Interviewer: What surface does the binder cover on this Yersinia tail fiber assembly protein?

Designer: A hydrophobic patch on a helix and a neighboring loop, bordered by acidic residues. Every structure and effect on binding here is computed, not measured.

Interviewer: The target is: AVLRSADSSVWEYQPDHRGEIRYSTAAGTVVTVSEMGDYPAHTTDIAPNSSFDKWDGVKWVADSNMIAALARRHRDAFIKTTDSITVIDYSIDDSPLTDTQRAELTATRAAYRAWPTVENWPQVELPELPQWLLIEAVNQGYIVPDWPPVV

The starting 91-residue minibinder is: GLSEEFRRAIEEMRELLEELRRAMERRERAGGKKLSKEEARLLRKIFELYEKVKGSEDAEEFLRNVRREIERIPDEPFREMLLEYLERLAQ

Folding the sequences together gives this model.
């Protein structure tokens, strides 16, 4: 399309990309071009591969810091939710935890605290839970995450 | 003796399974996704009782029915972890 230049002495040709779909390189979100002229700055026609991608100036790459932060949130959610089970007088059906159950609880929480040190972390399975603890944690509000993510 | 104790345990598993099925239906009707205290108690008792009777055809049939009820749990990550646990018990 033809638009008048700012100096008013020359007609300038401007491209018309309106309606085209772009992706913000800052956020990965869709940008629909609504104005005439060059493409909006900081956009690309390449869609991210996942919500965990960041733009490196050329392409989308997995954001390792974001994935690690989410993994830590999952570890912290388990620890926080199971804090209530660690109290000395915690009971299941009016019976206190057995010595074996208390040892399992302690060991599982220790494994979760150490989880960031395992090989290939953060894209590895969360530590396993004894069945009784899984059921108790979910009953206390724990939401089992879907982890690791597909990237 | 031993045969009578085993038979009584199988009848108890049948009762627990029926109670679990009804508790899950109540939760589903109410739209809840969180495991109820009643469901947690029943699941724990079913798993504990299964340890006493595993290896029989009757116990394996009831375990298959337990699997069917667990498959109705809408929380996919929790459901999958319980199903994995059942697979280990069946071995």
């Amino acid at each position: 399309a033809v638009l008048r230049s700012a100096d008013s002495s020359v007609w300038e040709y401007q491209p018309d990309h309106r309606g085209e779909i772009r992706y913000s390189t800052a956020a990965g979100t869709v940008v629909t071009v609504s104005e005439m002229g060059d493409y909006p700055a900081h956009t690309t026609d390449i869609a991210p591969n996942s919500s965990f991608d960041k733009w490196d100036g050329v392409k989308w790459v997995a954001d390792s810091n974001m994935i690690a932060a989410l993994a830590r949130r999952h570890r912290d959610a388990f620890i926080k939710t199971t804090d209530s089970i660690t109290v000395i007088d915690y009971s299941i059906d009016d019976s206190p935890l057995t010595d074996t159950q208390r040892a399992e609880l302690t060991a599982t929480r220790a494994a979760y605290r150490a989880w960031p040190t395992v090989e290939n972390w953060p894209q590895v399975e969360l530590p396993e839970l004894p069945q009784w603890l899984l059921i108790e944690a979910v009953n206390q509000g724990y939401i089992v995450p879907d982890w690791p993510p597909v990237v | 003796g031993l045969s009578e104790e085993f038979r009584r345990a199988i009848e108890e598993m049948r009762e627990l399974l029926e109670e679990l099925r009804r508790a899950m239906e109540r939760r589903e009707r109410a739209g809840g996704k969180k495991l109820s205290k009643e469901e947690a108690r029943l699941l724990r008792k079913i798993f504990e009782l299964y340890e006493k009777v595993k290896g029989s055809e009757d116990a394996e049939e009831f375990l298959r029915n337990v699997r069917r009820e667990i498959e109705r749990i809408p929380d996919e990550p929790f459901r999958e972890m319980l199903l994995e646990y059942l697979e280990r018990l069946a071995q």

How do they meet?

Designer: Through binder helices 2 and 4. The binder's F47, F78, M81 and L82 cover target L134, I135, V138 and V144, while its R44 and R88 form salt bridges with target D93 and E128.

Interviewer: In binder helix 4, E76 has no steady target contact, and P77 rests on target V144, P145 and D146. Could E76R with P77G weaken the interaction?

Designer: Yes, it likely does, and no reliable pose emerges. Glycine may give up proline's packing and rigidity, but the two substitutions aren't separated.

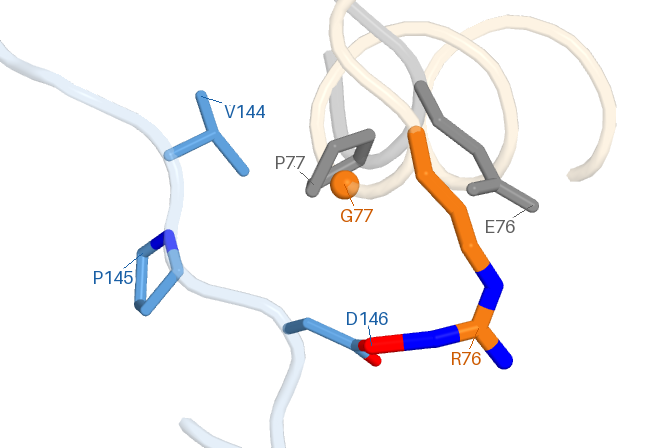
E76R and P77G near target V144, P145 and D146, with old side chains gray, new ones orange and target residues blue. These views use one predicted model apiece and draw its polar contacts as dashes; only those that persist from model to model count as bonds in the text.

Interviewer: K37, in helix 2, touches target N139. If I drop K37L from the panel, do I miss a better binder?

Designer: No, predicted binding declines, and the binder's placement is uncertain. Leucine may be a poor partner for that polar amide.

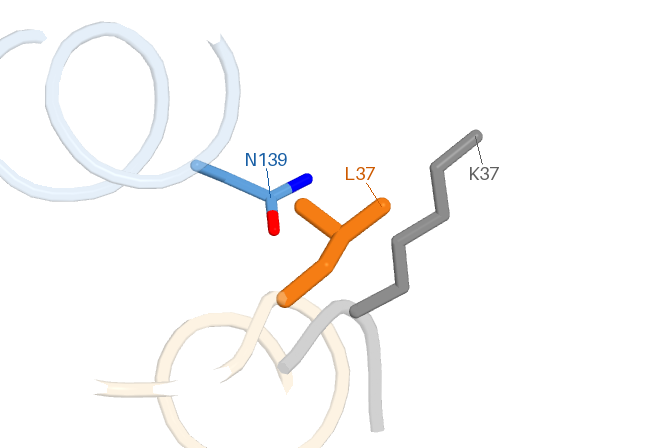
K37L overlaid on the earlier pose, beside target N139.

Interviewer: Neither L63, in helix 3, nor E76 steadily touches the target. What are L63M and E76R together likely to do to binding?

Designer: Likely diminish it. The model finds no dependable pose, and the original contacts don't explain why.

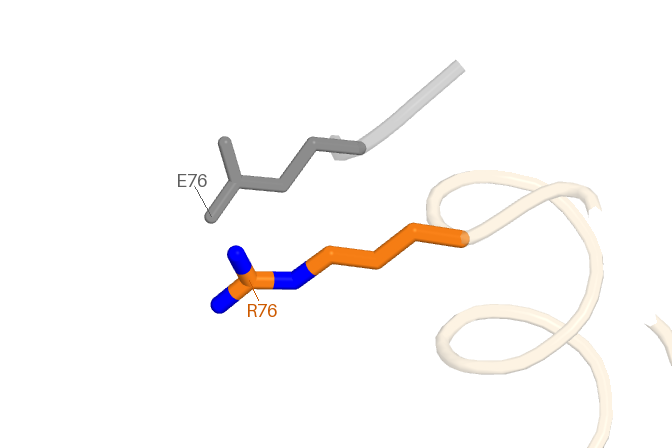
E76R overlaid on the earlier pose, with no target residue close enough to draw.

Interviewer: R44, in helix 2, lies against target I92 and pairs with D93. Is the binder worse after R44K?

Designer: Yes, it is predicted to bind worse, with no settled pose. Lysine keeps the charge, so arginine's reach and broad hydrogen-bonding head probably matter.

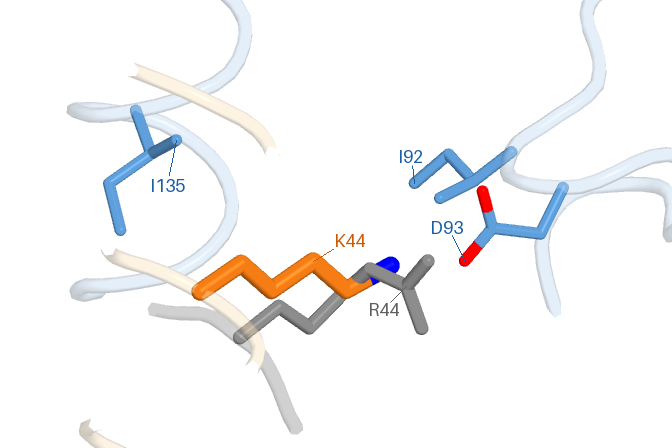
R44K with target I92, D93 and I135.

Interviewer: Evaluate L63M alone, away from the interface, against the working design.

Designer: It probably underperforms, and its docking is unclear. A more flexible methionine might disturb the binder's own packing, though no contact shows that.

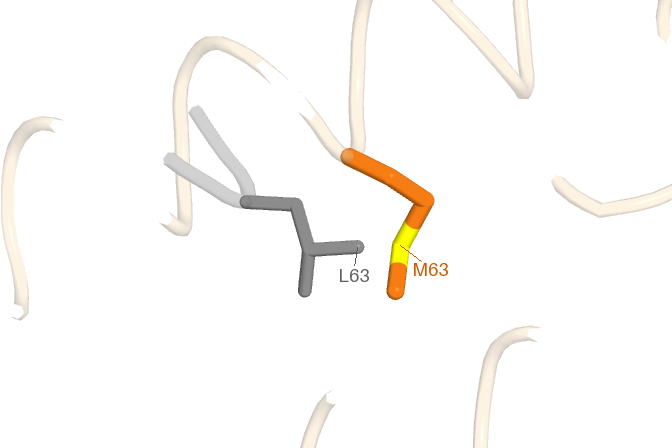
L63M overlaid on the earlier pose, with no target residue close enough to draw.

Interviewer: Combine R44K, at the contact with target I92 and D93, and E76R, at a position without one. Does that bind more tightly?

Designer: No, predicted binding is weaker and the pose unresolved. R44K is unfavorable alone, and E76R doesn't rescue it.

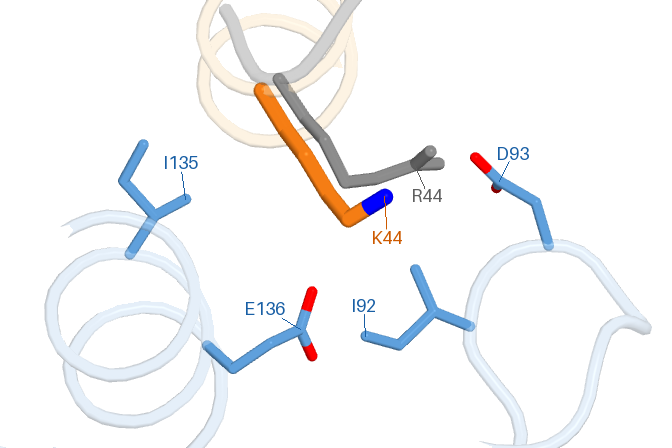
R44K with target I92, D93, I135 and E136.

Interviewer: Could R44H with P77L weaken the interaction? They replace the partners of target I92 and D93 and of the loop from V144 to D146.

Designer: Yes, it likely weakens it, leaving no trustworthy pose. Histidine is short and mostly neutral, and leucine lacks proline's ring; either could be responsible.

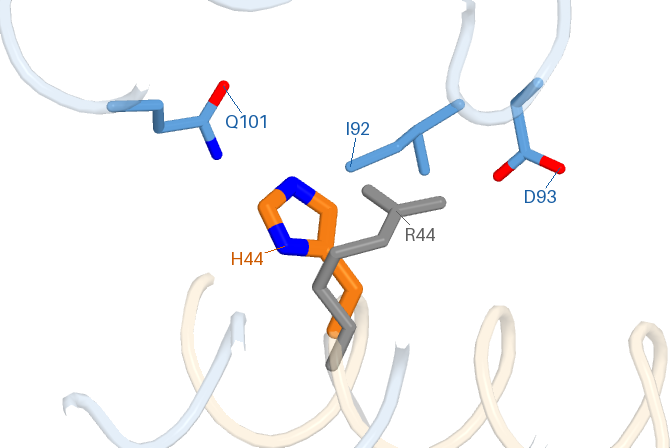
R44H overlaid on the earlier pose, with target I92, D93 and Q101.

Interviewer: K37R keeps the charge beside target N139. Would dropping it mean missing a better binder?

Designer: No, binding is expected to decline, and the arrangement is uncertain. With leucine also unfavorable, lysine's slim, charged shape may fit best, but one contact can't establish that.

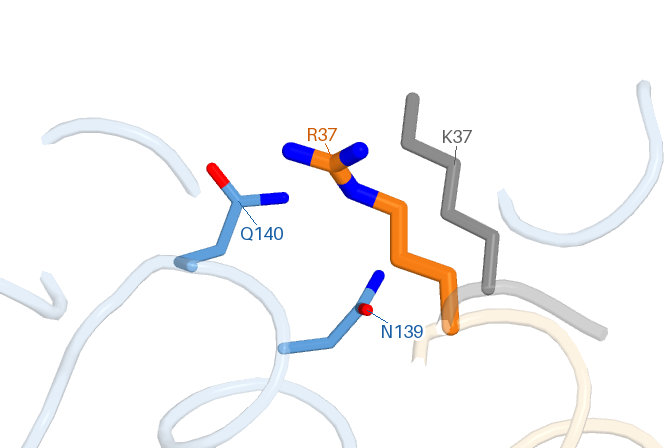
K37R overlaid on the earlier pose, near target N139 and Q140.

Interviewer: What is K37E with R44S likely to do? The old residues meet target N139, and I92 and D93, respectively.

Designer: Likely diminish binding, with no convincing pose. Removing two positive charges and adding a negative one plausibly suits this acidic surface poorly.

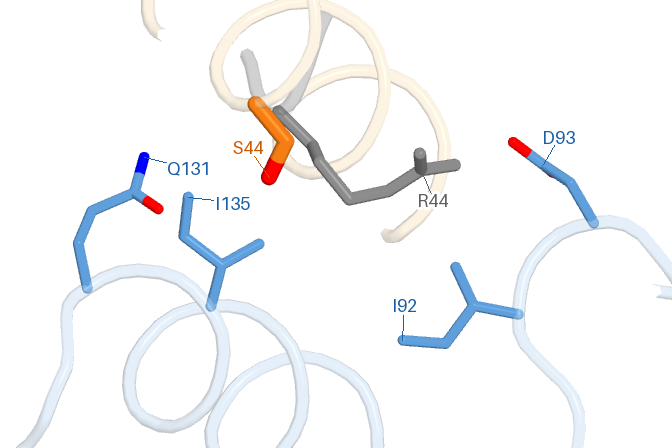
R44S overlaid on the earlier pose, with target I92, D93, Q131 and I135.

Interviewer: D75, in the loop before helix 4, and E76 both lack steady target contacts. Is the binder worse after D75S with E76R?

Designer: No, it is predicted to bind better, and this becomes the working design. R76 forms a salt bridge with target D146, while S75 makes no steady contact. Losing two acids may also ease repulsion. E76R has fared poorly with other partners, so the credit belongs to the pair.

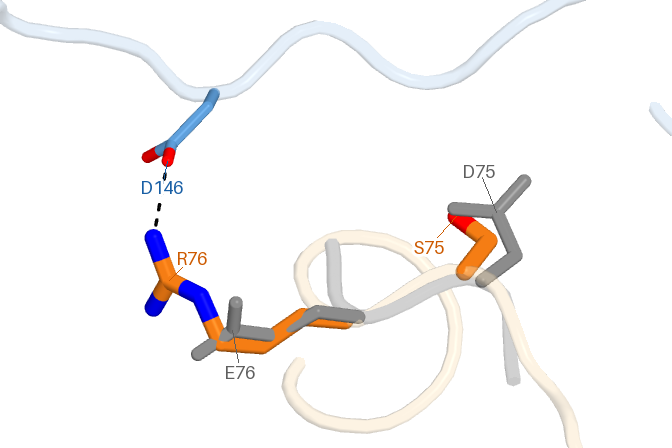
D75S and E76R with target D146.

Interviewer: In helix 2, R41 touches target D93, and F47 lies on Q131 and I135. Evaluate R41H with F47L against the new working design.

Designer: It probably underperforms by a wide margin, and no clear pose remains. Both side chains shrink, perhaps costing charge attraction and hydrophobic coverage together.

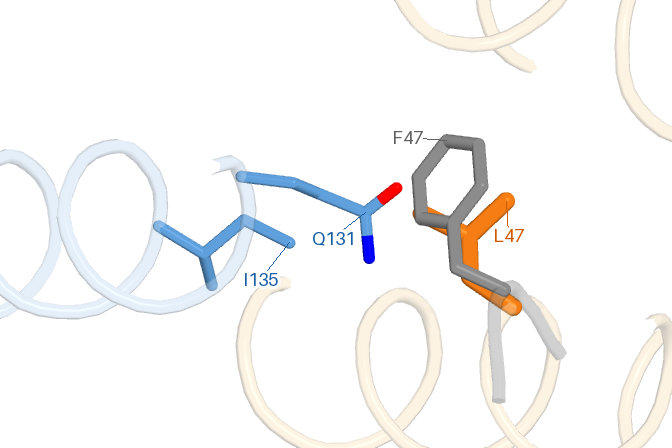
F47L with target Q131 and I135.

Interviewer: Now R41K, next to target D93, with F78L in helix 4, where phenylalanine covers L134, V138 and V144. Does that bind more tightly?

Designer: No, predicted binding is much weaker, without a reliable pose. Leucine may underfill that hydrophobic patch, although R41K could contribute too.

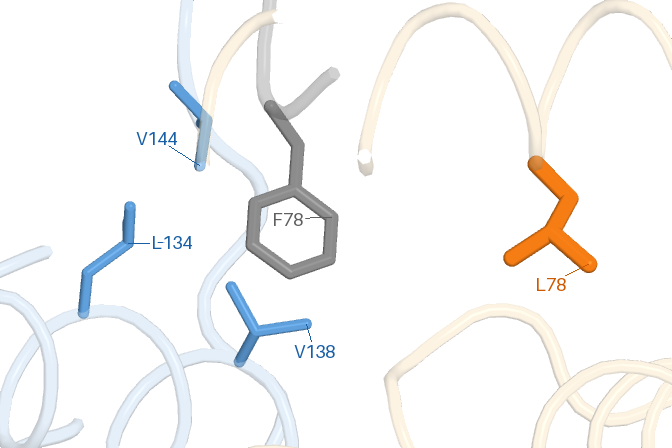
F78L overlaid on the earlier pose, with target L134, V138 and V144.

Interviewer: Could R44K with P77G weaken this working design? R44 meets target I92 and D93, and P77 meets V144, P145 and D146.

Designer: Yes, likely by a lot, and the placement becomes uncertain. Contacts on both binding helices are probably compromised at once.

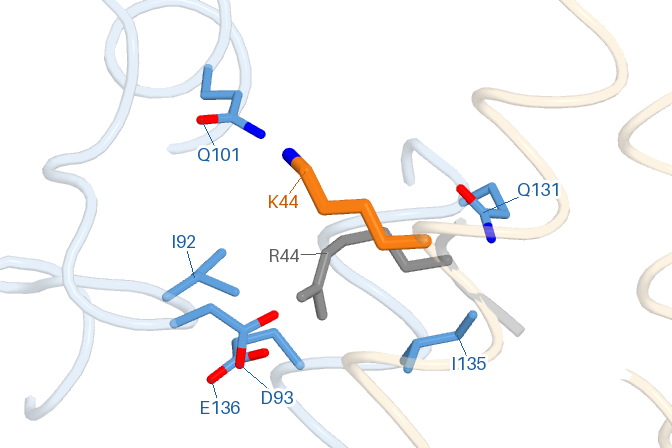
R44K overlaid on the earlier pose, with target I92, D93, Q101, Q131, I135 and E136.

Interviewer: F6, in helix 1, has no steady target contact, while P77 sits on that same target loop. Would I miss a better binder by dropping F6V with P77G?

Designer: No, predicted binding falls sharply, with no dependable pose. Every design replacing P77 has fared worse, though always alongside another substitution.

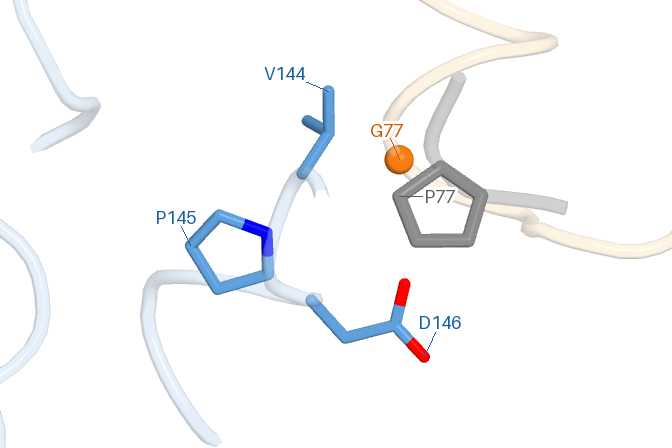
P77G with target V144, P145 and D146.

Interviewer: And what is F6V alone, off the interface, likely to do to binding?

Designer: Likely enhance it, so it joins the working design. V6 makes no steady target contact either, but binder loop residue L35 now touches target V138. The smaller side chain may let the helices settle differently. This also points to P77G as the cause of the previous loss.

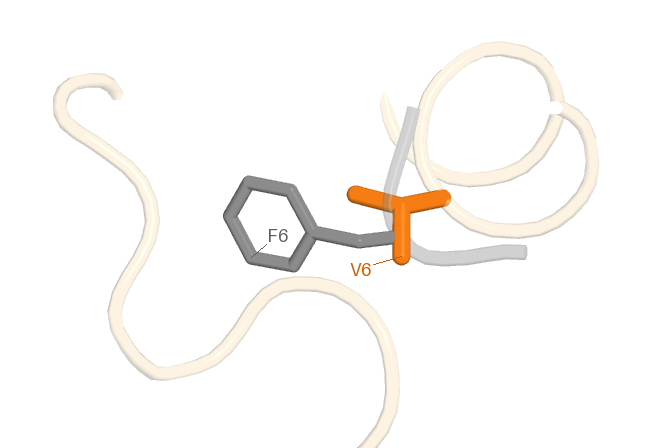
F6V, with no target residue close enough to draw.

Interviewer: Neither L16, in helix 1, nor E84, in helix 4, steadily contacts the target. Is the binder worse after L16A with E84R?

Designer: No, it is expected to bind better, and both carry forward. R84 forms a salt bridge with target E125, while A16 stays off the interface. Swapping an acid for a base near a glutamate is a plausible reason, but L16A's share is unknown.

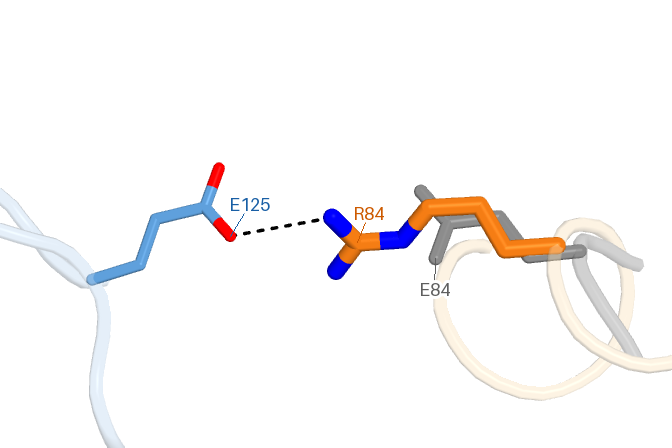
E84R with target E125.

Interviewer: In this working design, R44 lies against target I92 and I135 and pairs with both D93 and E136. Evaluate R44K here.

Designer: It probably underperforms. K44 keeps I135 and the E136 salt bridge and picks up W132, but loses I92 and D93. Arginine seems able to span two acids where lysine serves only one.

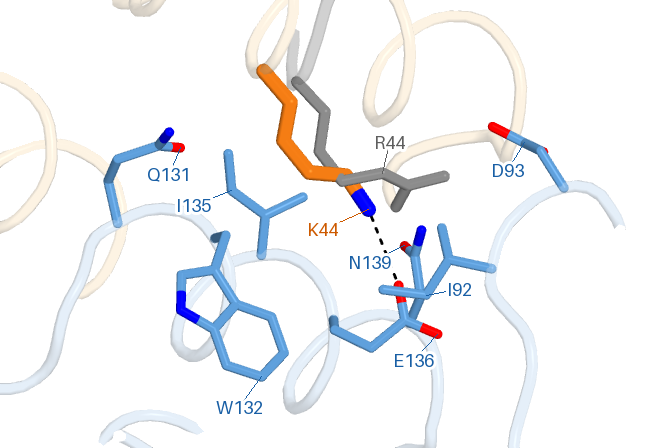
R44K with target I92, D93, Q131, W132, I135, E136 and N139.

Interviewer: Which design comes out best overall?

Designer: The one carrying F6V, L16A, D75S, E76R and E84R. Its modelled interface is confident, and it is predicted to bind far better than the start.

Its sequence is: GLSEEVRRAIEEMREALEELRRAMERRERAGGKKLSKEEARLLRKIFELYEKVKGSEDAEEFLRNVRREIERIPSRPFREMLLRYLERLAQ

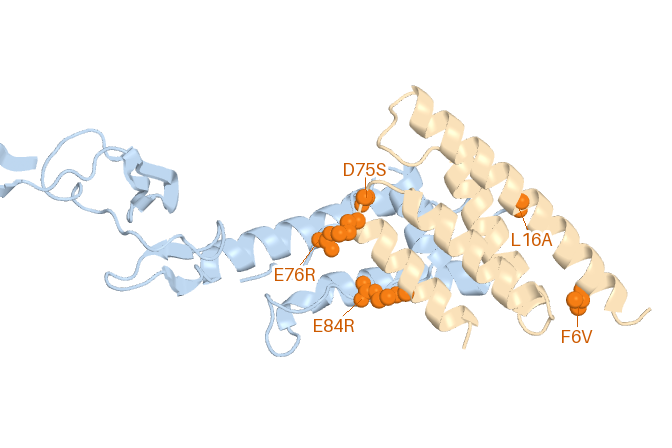
The final complex, with the target pale blue, the binder pale orange and side chains that differ from the start as orange spheres.

Interviewer: So what does this target want from a binder?

Designer: The predictions favor a hydrophobic center ringed by arginines. Binder F47, F78, M81 and L82 supply bulky nonpolar side chains for the patch around target L134 and I135, with L35 on V138, Y85 on Q131 and A40 on N139. Proline at binder position 77 suits the loop from target V144 to D146. Around the rim, binder R44 pairs with target D93 and E136, R76 with D146, R84 with E125 and R88 with E128, while R41 touches D93.

They disfavor replacing R44, even with lysine, or putting glycine at 77. Shrinking F47 or F78 looks risky, though each change comes paired with one at R41. Substitutions at K37 and L63 also lower predicted binding in the starting design, so a position can matter with little or no target contact.